Scientist: The target is an anti-sigma factor antagonist from Polymorphospora rubra, possibly just one domain of it. Its sequence: MTFSTFNDLASLDALTLTWVTVGDGRVVLSVTGEVDIATSGELDRTLANVLHRPSVHRIEVDLAGLRFLDASGILALLRGSDRARRRGCQLLLTNVTPGVRRVLQITGASSVLGLGDGR

The starting design is an 87-residue minibinder: SEAEERVEELVEKLVELAKDEDPDEEEVDELAKELAELLEENPDLVYVFVRIVVEIIAEDPENADAIKEIFNYLKEHNPDVLSLPPN

Here is the predicted structure of the unmutated complex.
Amino acid sequence: MTFSTFNDLASLDALTLTWVTVGDGRVVLSVTGEVDIATSGELDRTLANVLHRPSVHRIEVDLAGLRFLDASGILALLRGSDRARRRGCQLLLTNVTPGVRRVLQITGASSVLGLGDGR
Amino acid sequence: SEAEERVEELVEKLVELAKDEDPDEEEVDELAKELAELLEENPDLVYVFVRIVVEIIAEDPENADAIKEIFNYLKEHNPDVLSLPPN
């Protein structure tokens, strides 16, 4: 468990990232809040850090708390997916809210990120 | 549409330039500025831009680094162009 929000008003309410290892090479990364130009670097960095850990072969990015996602956030997820693929690690999105799902589907990102419906 | 085709053309040219060992930086700046202006004037085109980005990365995952450079250029010009409007 990490303390990802401390005392910056925008940072405190904007994006919270927490992750746990499950013990068989799986990580669950919980994303809460808004991923935009101001916060996407933290998402990109966190995904890279998790993938650098030994023996990780599956990352489940839990989007249940994600309230907003712009183009920079989609790029961070795509870069994370590419990094995972290069290391033989599966990156999967879970608990995608309807609004975020629509954005991912409109942009085509849902088919690349393992959330597509059979494409 | 003509605008969607221009976005695609600009992104493809920028990807080629980002992979070049000795890119014409004036051409990069001009193309990136035109792309940013198109997205600023037509906010819904950001969805087309991201769709093209997704397709380019899916076709060859090594393009992901080139795409990051395009995003860096766009952020330097006008960071607001990367916002996805509510649909």
């Amino acid at each position: 468990m990490t303390f990802s929000t401390f005392n910056d008003l925008a940072s405190l309410d904007a994006l919270t990232l927490t992750w746990v290892t499950v013990g068989d090479g799986r990580v669950v990364l919980s994303v809460t809040g808004e991923v935009d130009i101001a916060t996407s670097g933290e998402l990109d960095r966190t995904l890279a850090n998790v993938l650098h850990r030994p023996s990780v072969h599956r990352i489940e990015v839990d989007l249940a708390g994600l309230r907003f996602l712009d183009a920079s956030g989609i790029l961070a997820l795509l870069r994370g997916s590419d990094r995972a693929r290069r290391r033989g690690c599966q990156l999967l999105l879970t608990n995608v809210t309807p609004g975020v799902r629509r954005v991912l589907q409109i942009t085509g990102a849902s088919s690349v990120l393992g959330l597509g419906d059979g494409r | 549409s003509e605008a969607e085709e221009r976005v695609e053309e600009l992104v493809e040219k920028l990807v080629e330039l980002a992979k070049d060992e000795d890119p014409d930086e004036e051409e990069v700046d001009e193309l990136a500025k035109e792309l940013a202006e198109l997205l600023e004037e037509n906010p819904d085109l950001v969805y087309v831009f991201v769709r093209i980005v997704v397709e380019i990365i899916a076709e060859d995952p090594e393009n992901a680094d080139a795409i990051k450079e395009i995003f860096n250029y766009l952020k330097e010009h006008n960071p607001d162009v990367l916002s996805l409007p509510p649909n």

Where does it sit?

Colleague: On a largely helical face, where the target's A71, I74, L75, L78, V103 and I106 offer nonpolar surface, with charged residues such as D70, R79 and R102 nearby. The binder covers it with helices 3 and 4 and its C-terminal loop. All the structures and binding outcomes here come from computation, and none is a measurement.

Scientist: With the starting design as the incumbent, what does V50H+K68M do to the binder?

Colleague: Computed binding goes down sharply, and the complex cannot be placed reliably. V50, on helix 3, rests against the target's A71, I74 and T107, where a larger, more polar histidine probably fits poorly. On helix 4, K68M removes a positive charge near the target's R79, which seems harmless, but the effects can't be separated.

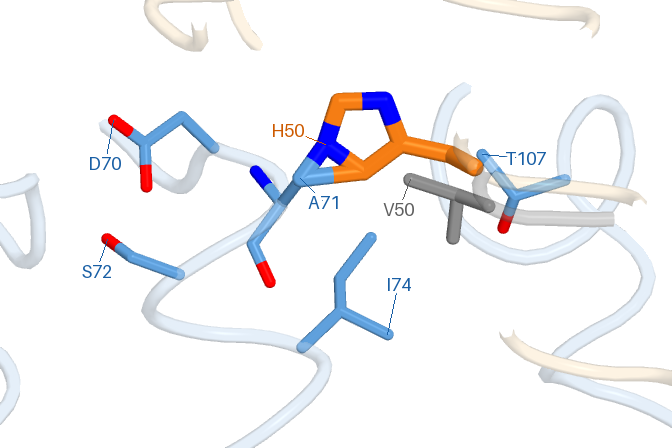
V50H is shown near the target's A71, I74 and T107, with the old side chain gray, the new one orange and target residues blue. Throughout, dashed lines are the polar contacts of just the one model drawn; the text counts only contacts that most of the models share.

Scientist: What about E62A+L84F?

Colleague: Computed binding goes up by a large margin, making this the incumbent. In the loop, L84 meets the target's D70 and A71, while phenylalanine also reaches L69, I74 and V103. On helix 4, E62 only grazes the target's R86, and alanine has no lasting contact. Elsewhere, binder Y47 picks up the target's V103 and binder I57 loses L78. The ring covering more nonpolar surface is the likeliest explanation, though the edits come together.

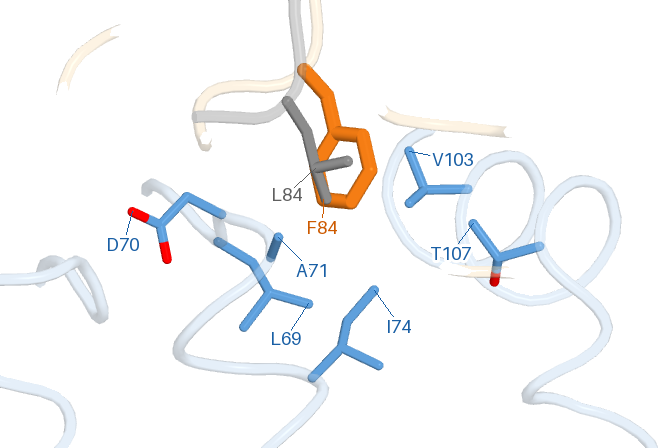
L84F is shown with the target's L69, D70, A71, I74, V103 and T107.

Scientist: And F84H?

Colleague: Computed binding goes down steeply, with no dependable bound structure. Histidine keeps a flat ring, but its nitrogens need hydrogen-bond partners that the target's I74 and V103 side chains can't supply. This single edit suggests that the position needs hydrophobic character as well as shape.

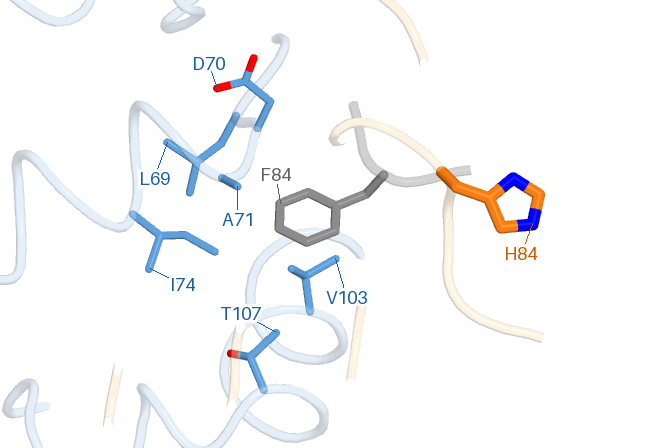
F84H is shown among the target's L69, A71, I74 and V103.

Scientist: How does V50M+R51M+F84N fare?

Colleague: Computed binding goes down a long way, and the binder docks differently. On helix 3, residue 50 trades the target's A71, I74 and T107 for L78, G108 and V112, while residue 51 moves from T107 to L75 and L78. N84 keeps no stable contact. Losing the phenylalanine may release the loop, although the methionines could also drive the shift.

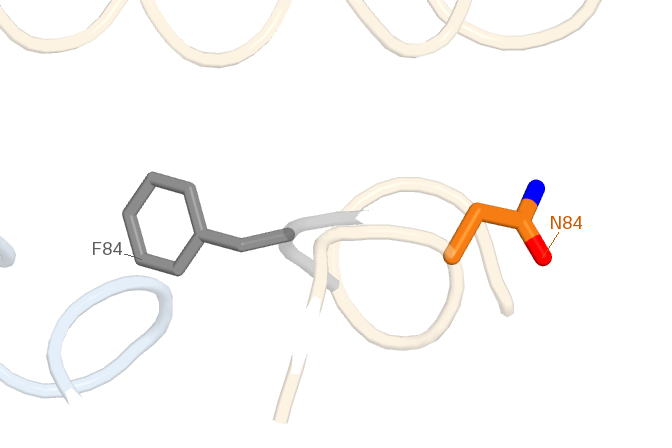
F84N is shown with the old binder laid onto the new pose and no target residue close enough to draw.

Scientist: What happens with Y47R+R51H+I57L, all on helix 3?

Colleague: Computed binding goes down. Y47 touches the target's V103 and I106, whereas arginine keeps only I106. H51 stays against the target's T107 and adds a hydrogen bond to its backbone, and residue 57 goes from brushing L75 to leaning on L78. Replacing a ring with a charge beside nonpolar residues may outweigh those additions, but no edit is isolated.

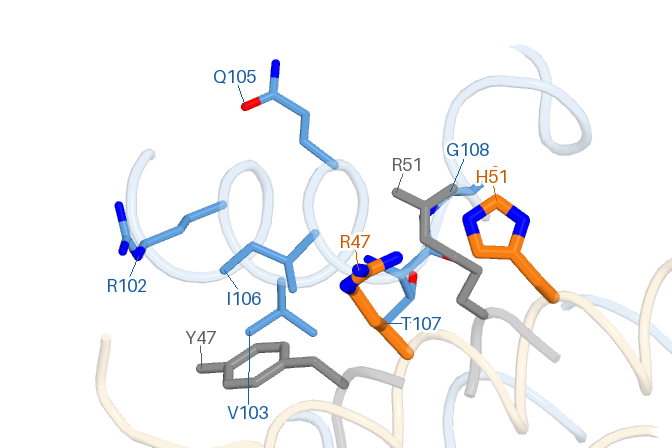
R51H and Y47R are shown near the target's R102, V103, I106 and T107.

Scientist: And P79Y+F84N, in the loop?

Colleague: There is a large fall in computed binding, and no trustworthy pose emerges. Binder P79 lies against the target's I37, and tyrosine there adds bulk while removing proline's backbone restraint. Asparagine again offers little to the nonpolar patch around the target's I74 and V103. That fits the other polar replacements at 84, though P79Y may contribute.

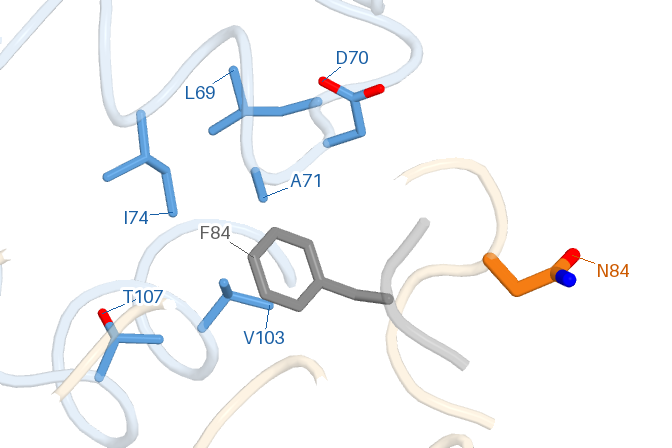
F84N is shown near the target's A71, I74 and V103, with the variant laid onto the earlier design's pose.

Scientist: What does D65M do?

Colleague: Computed binding stays about level, so the incumbent remains. D65, on helix 4, forms a salt bridge with the target's R79, and methionine makes no persistent contact. The bridge seems dispensable, perhaps because water competes well for exposed charges.

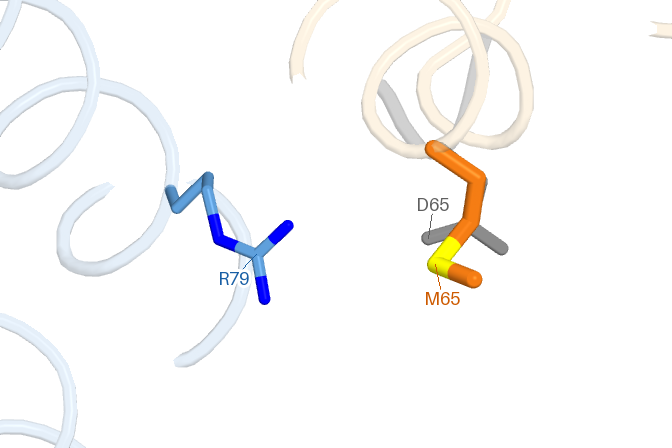
D65M is shown beside the target's R79.

Scientist: How about L82Q?

Colleague: Computed binding goes down heavily, leaving the binder's placement uncertain. In the loop, L82 nestles against the target's I37 and A71 and makes a backbone-to-backbone hydrogen bond with A71. Glutamine has the same backbone atoms, so the leucine side chain probably matters by covering nonpolar surface and holding that bond in position.

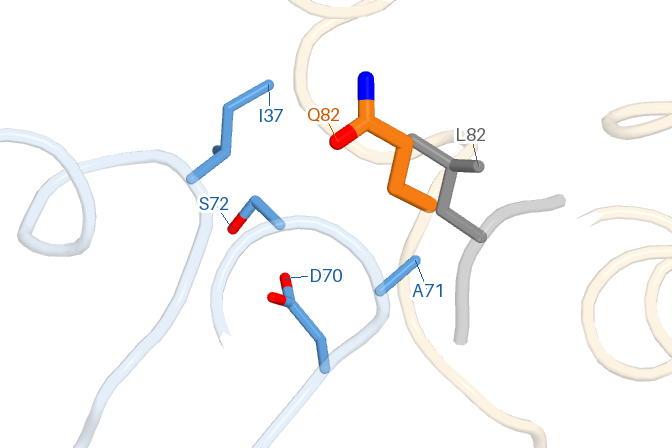
L82Q is shown with the target's I37, D70, A71 and S72.

Scientist: What comes of V53A+D65Q+F71A?

Colleague: Computed binding goes down by a lot, without a credible docked arrangement. Binder F71, on helix 4, spans the target's A71, S72 and L75, which alanine is too small to do. V53, on helix 3, only skims the target's L75 and L78, but may support the binder's fold. Since D65M gives up the bridge to the target's R79 at no clear cost, I suspect the two alanines more than D65Q.

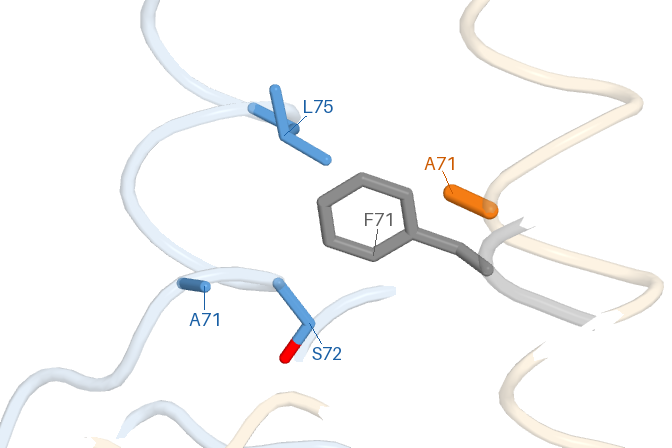
F71A is shown against the target's A71, S72 and L75.

Scientist: And S83R?

Colleague: Computed binding goes up strongly, and the incumbent now carries E62A+L84F+S83R. Serine at this loop position just brushes the target's F68 and D70, while arginine lies against F68. A long side chain with a flat, charged tip suits an aromatic neighbour, which plausibly explains the gain. No salt bridge to the target's D70 is predicted.

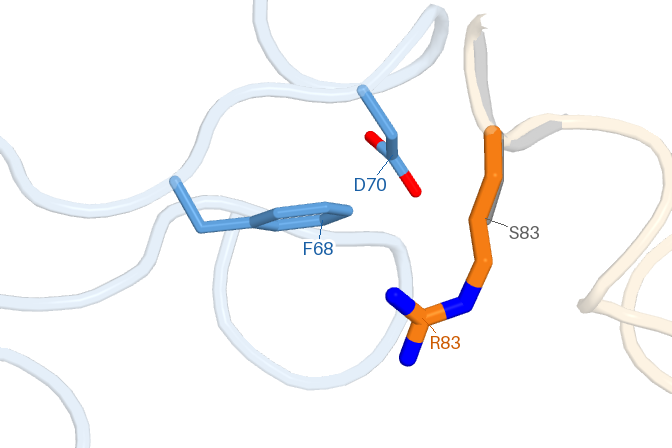
S83R is shown with the target's F68 and D70.

Scientist: What is the result of V46Y+A64E+I67M?

Colleague: Computed binding goes down markedly, and no pose is convincing. V46, on helix 3, has slight contact with the target's A71. On helix 4, A64 just reaches the target's R79 and I67 sits against L75. Tyrosine and glutamate may crowd tight spaces, and methionine may fit less snugly, but the contacts don't single out a cause.

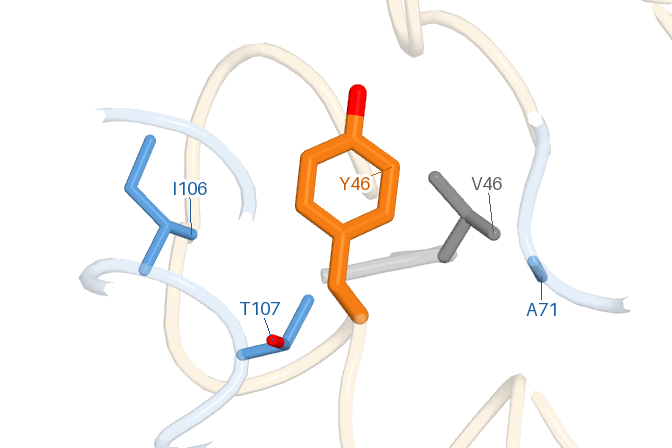
V46Y is shown near the target's A71, I106 and T107.

Scientist: What about Y47F+A58K+K68Q?

Colleague: Computed binding goes up, and all three edits join the incumbent. On helix 3, A58 has no regular contact, but lysine hydrogen-bonds to the target's S111 and lies along V112. F47 keeps the target's I106 while losing V103. On helix 4, Q68 removes the positive charge near the target's R79 and meets L75. Binder A64 also gains a backbone hydrogen bond to that arginine, while V54 loses the target's L78. Longer reach and less repulsion could both help, so no single edit gets the credit.

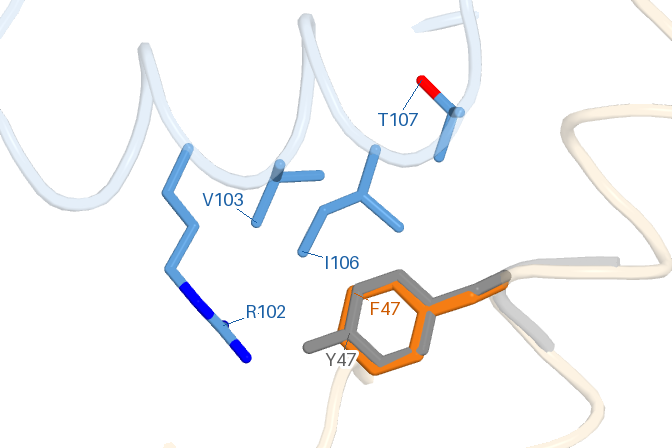
Y47F is shown with the target's R102, V103, I106 and T107.

Scientist: How does R51Q+P61A compare?

Colleague: Computed binding hardly moves, and the incumbent stays. R51 now hydrogen-bonds to the backbone of the target's I106 and rests on T107, and glutamine does both too. On helix 4, alanine preserves proline's contact with the target's D82. Binder N87 gains contact and a hydrogen bond with the target's R102, to no evident benefit.

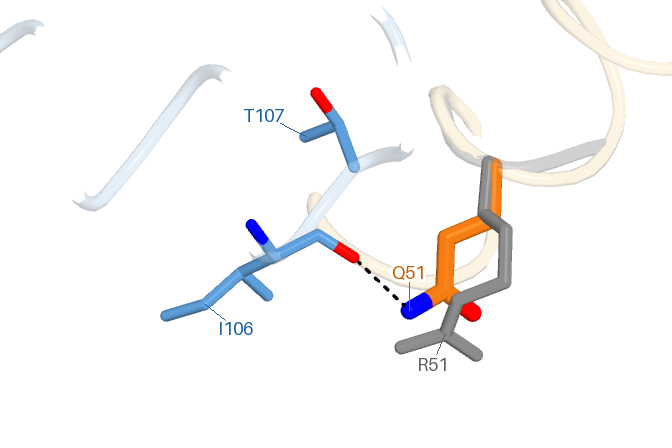
R51Q is shown beside the target's I106 and T107.

Scientist: And R51Q by itself?

Colleague: Again computed binding is essentially unchanged, so the edit isn't kept. The contacts with the target's I106 and T107 persist, and binder N87 again hydrogen-bonds to the target's R102. Position 51 apparently needs no positive charge, since a neutral donor serves as well.

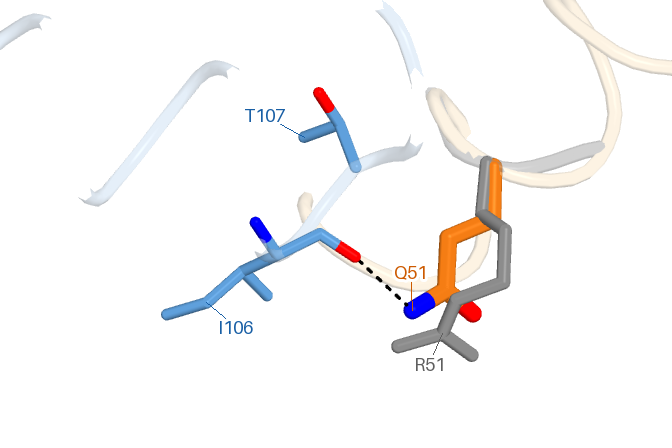
R51Q is shown with the target's I106 and T107.

Scientist: What does N87D do?

Colleague: It leaves computed binding about where it is, and the incumbent stands. The C-terminal asparagine only grazes the target's R102, whereas aspartate settles against it and forms a salt bridge. At a chain end, the attraction may be offset by the cost of shedding water and restricting motion.

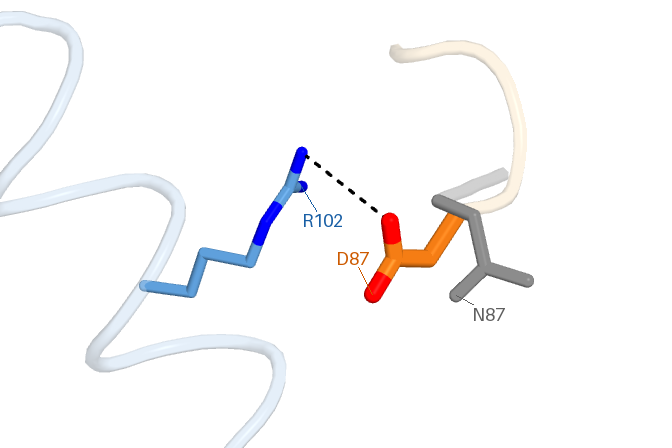
N87D is shown next to the target's R102.

Scientist: And R51Q+A62D?

Colleague: Computed binding holds roughly steady, so neither edit is adopted. Q51 retains arginine's contacts with the target's I106 and T107. A62 has no consistent partner, while aspartate forms a salt bridge with the target's R86. As R51Q alone is neutral, that bridge seems to add little.

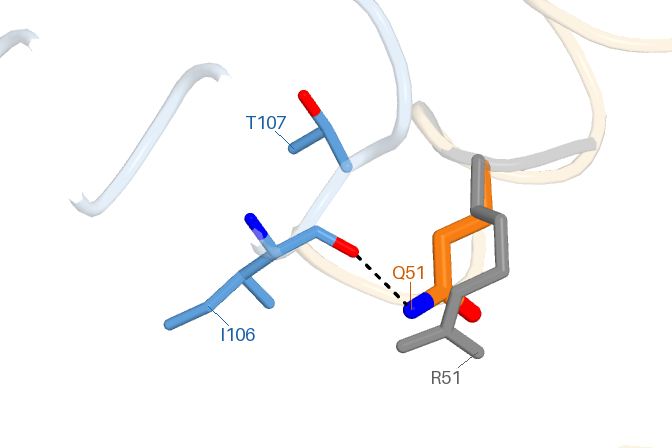
R51Q is shown near the target's I106 and T107.

Scientist: Which design is best overall?

Colleague: The incumbent with Y47F+A58K+E62A+K68Q+S83R+L84F. Its computed binding is far above the start's, and its interface is predicted with confidence. Its sequence: SEAEERVEELVEKLVELAKDEDPDEEEVDELAKELAELLEENPDLVFVFVRIVVEIIKEDPANADAIQEIFNYLKEHNPDVLRFPPN

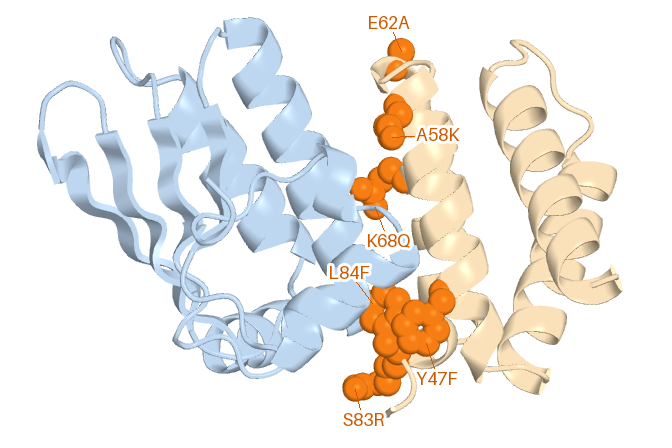
The whole final complex is shown with the target pale blue, the binder pale orange and side chains that differ from the start as orange spheres.

Scientist: So what does this target want from a binder?

Colleague: The predictions favor a hydrophobic grip from the binder's loop: leucine at 82 against the target's I37 and A71, and phenylalanine at 84 over A71, I74 and V103. Between them, arginine at 83 lies on the target's F68. Single edits support all three positions.

On the helices, where most evidence comes from combined edits, they favor compact, nonpolar V50 against the target's A71, I74 and T107, aromatic F71 and aliphatic I67 against its L75, and a ring at 47 beside its I106. Position 51 accepts arginine or glutamine as a hydrogen-bond donor. Lysine at 58, reaching the target's S111, and neutral glutamine at 68, near its R79, are favored as a set with F47.

They argue against polar replacements at 82 or 84 and, less firmly, against enlarging 46, 50 or 64 or shrinking 53 or 71. Salt bridges from 62, 65 or 87 to the target's arginines make little difference to computed binding, so covering its nonpolar surface comes first.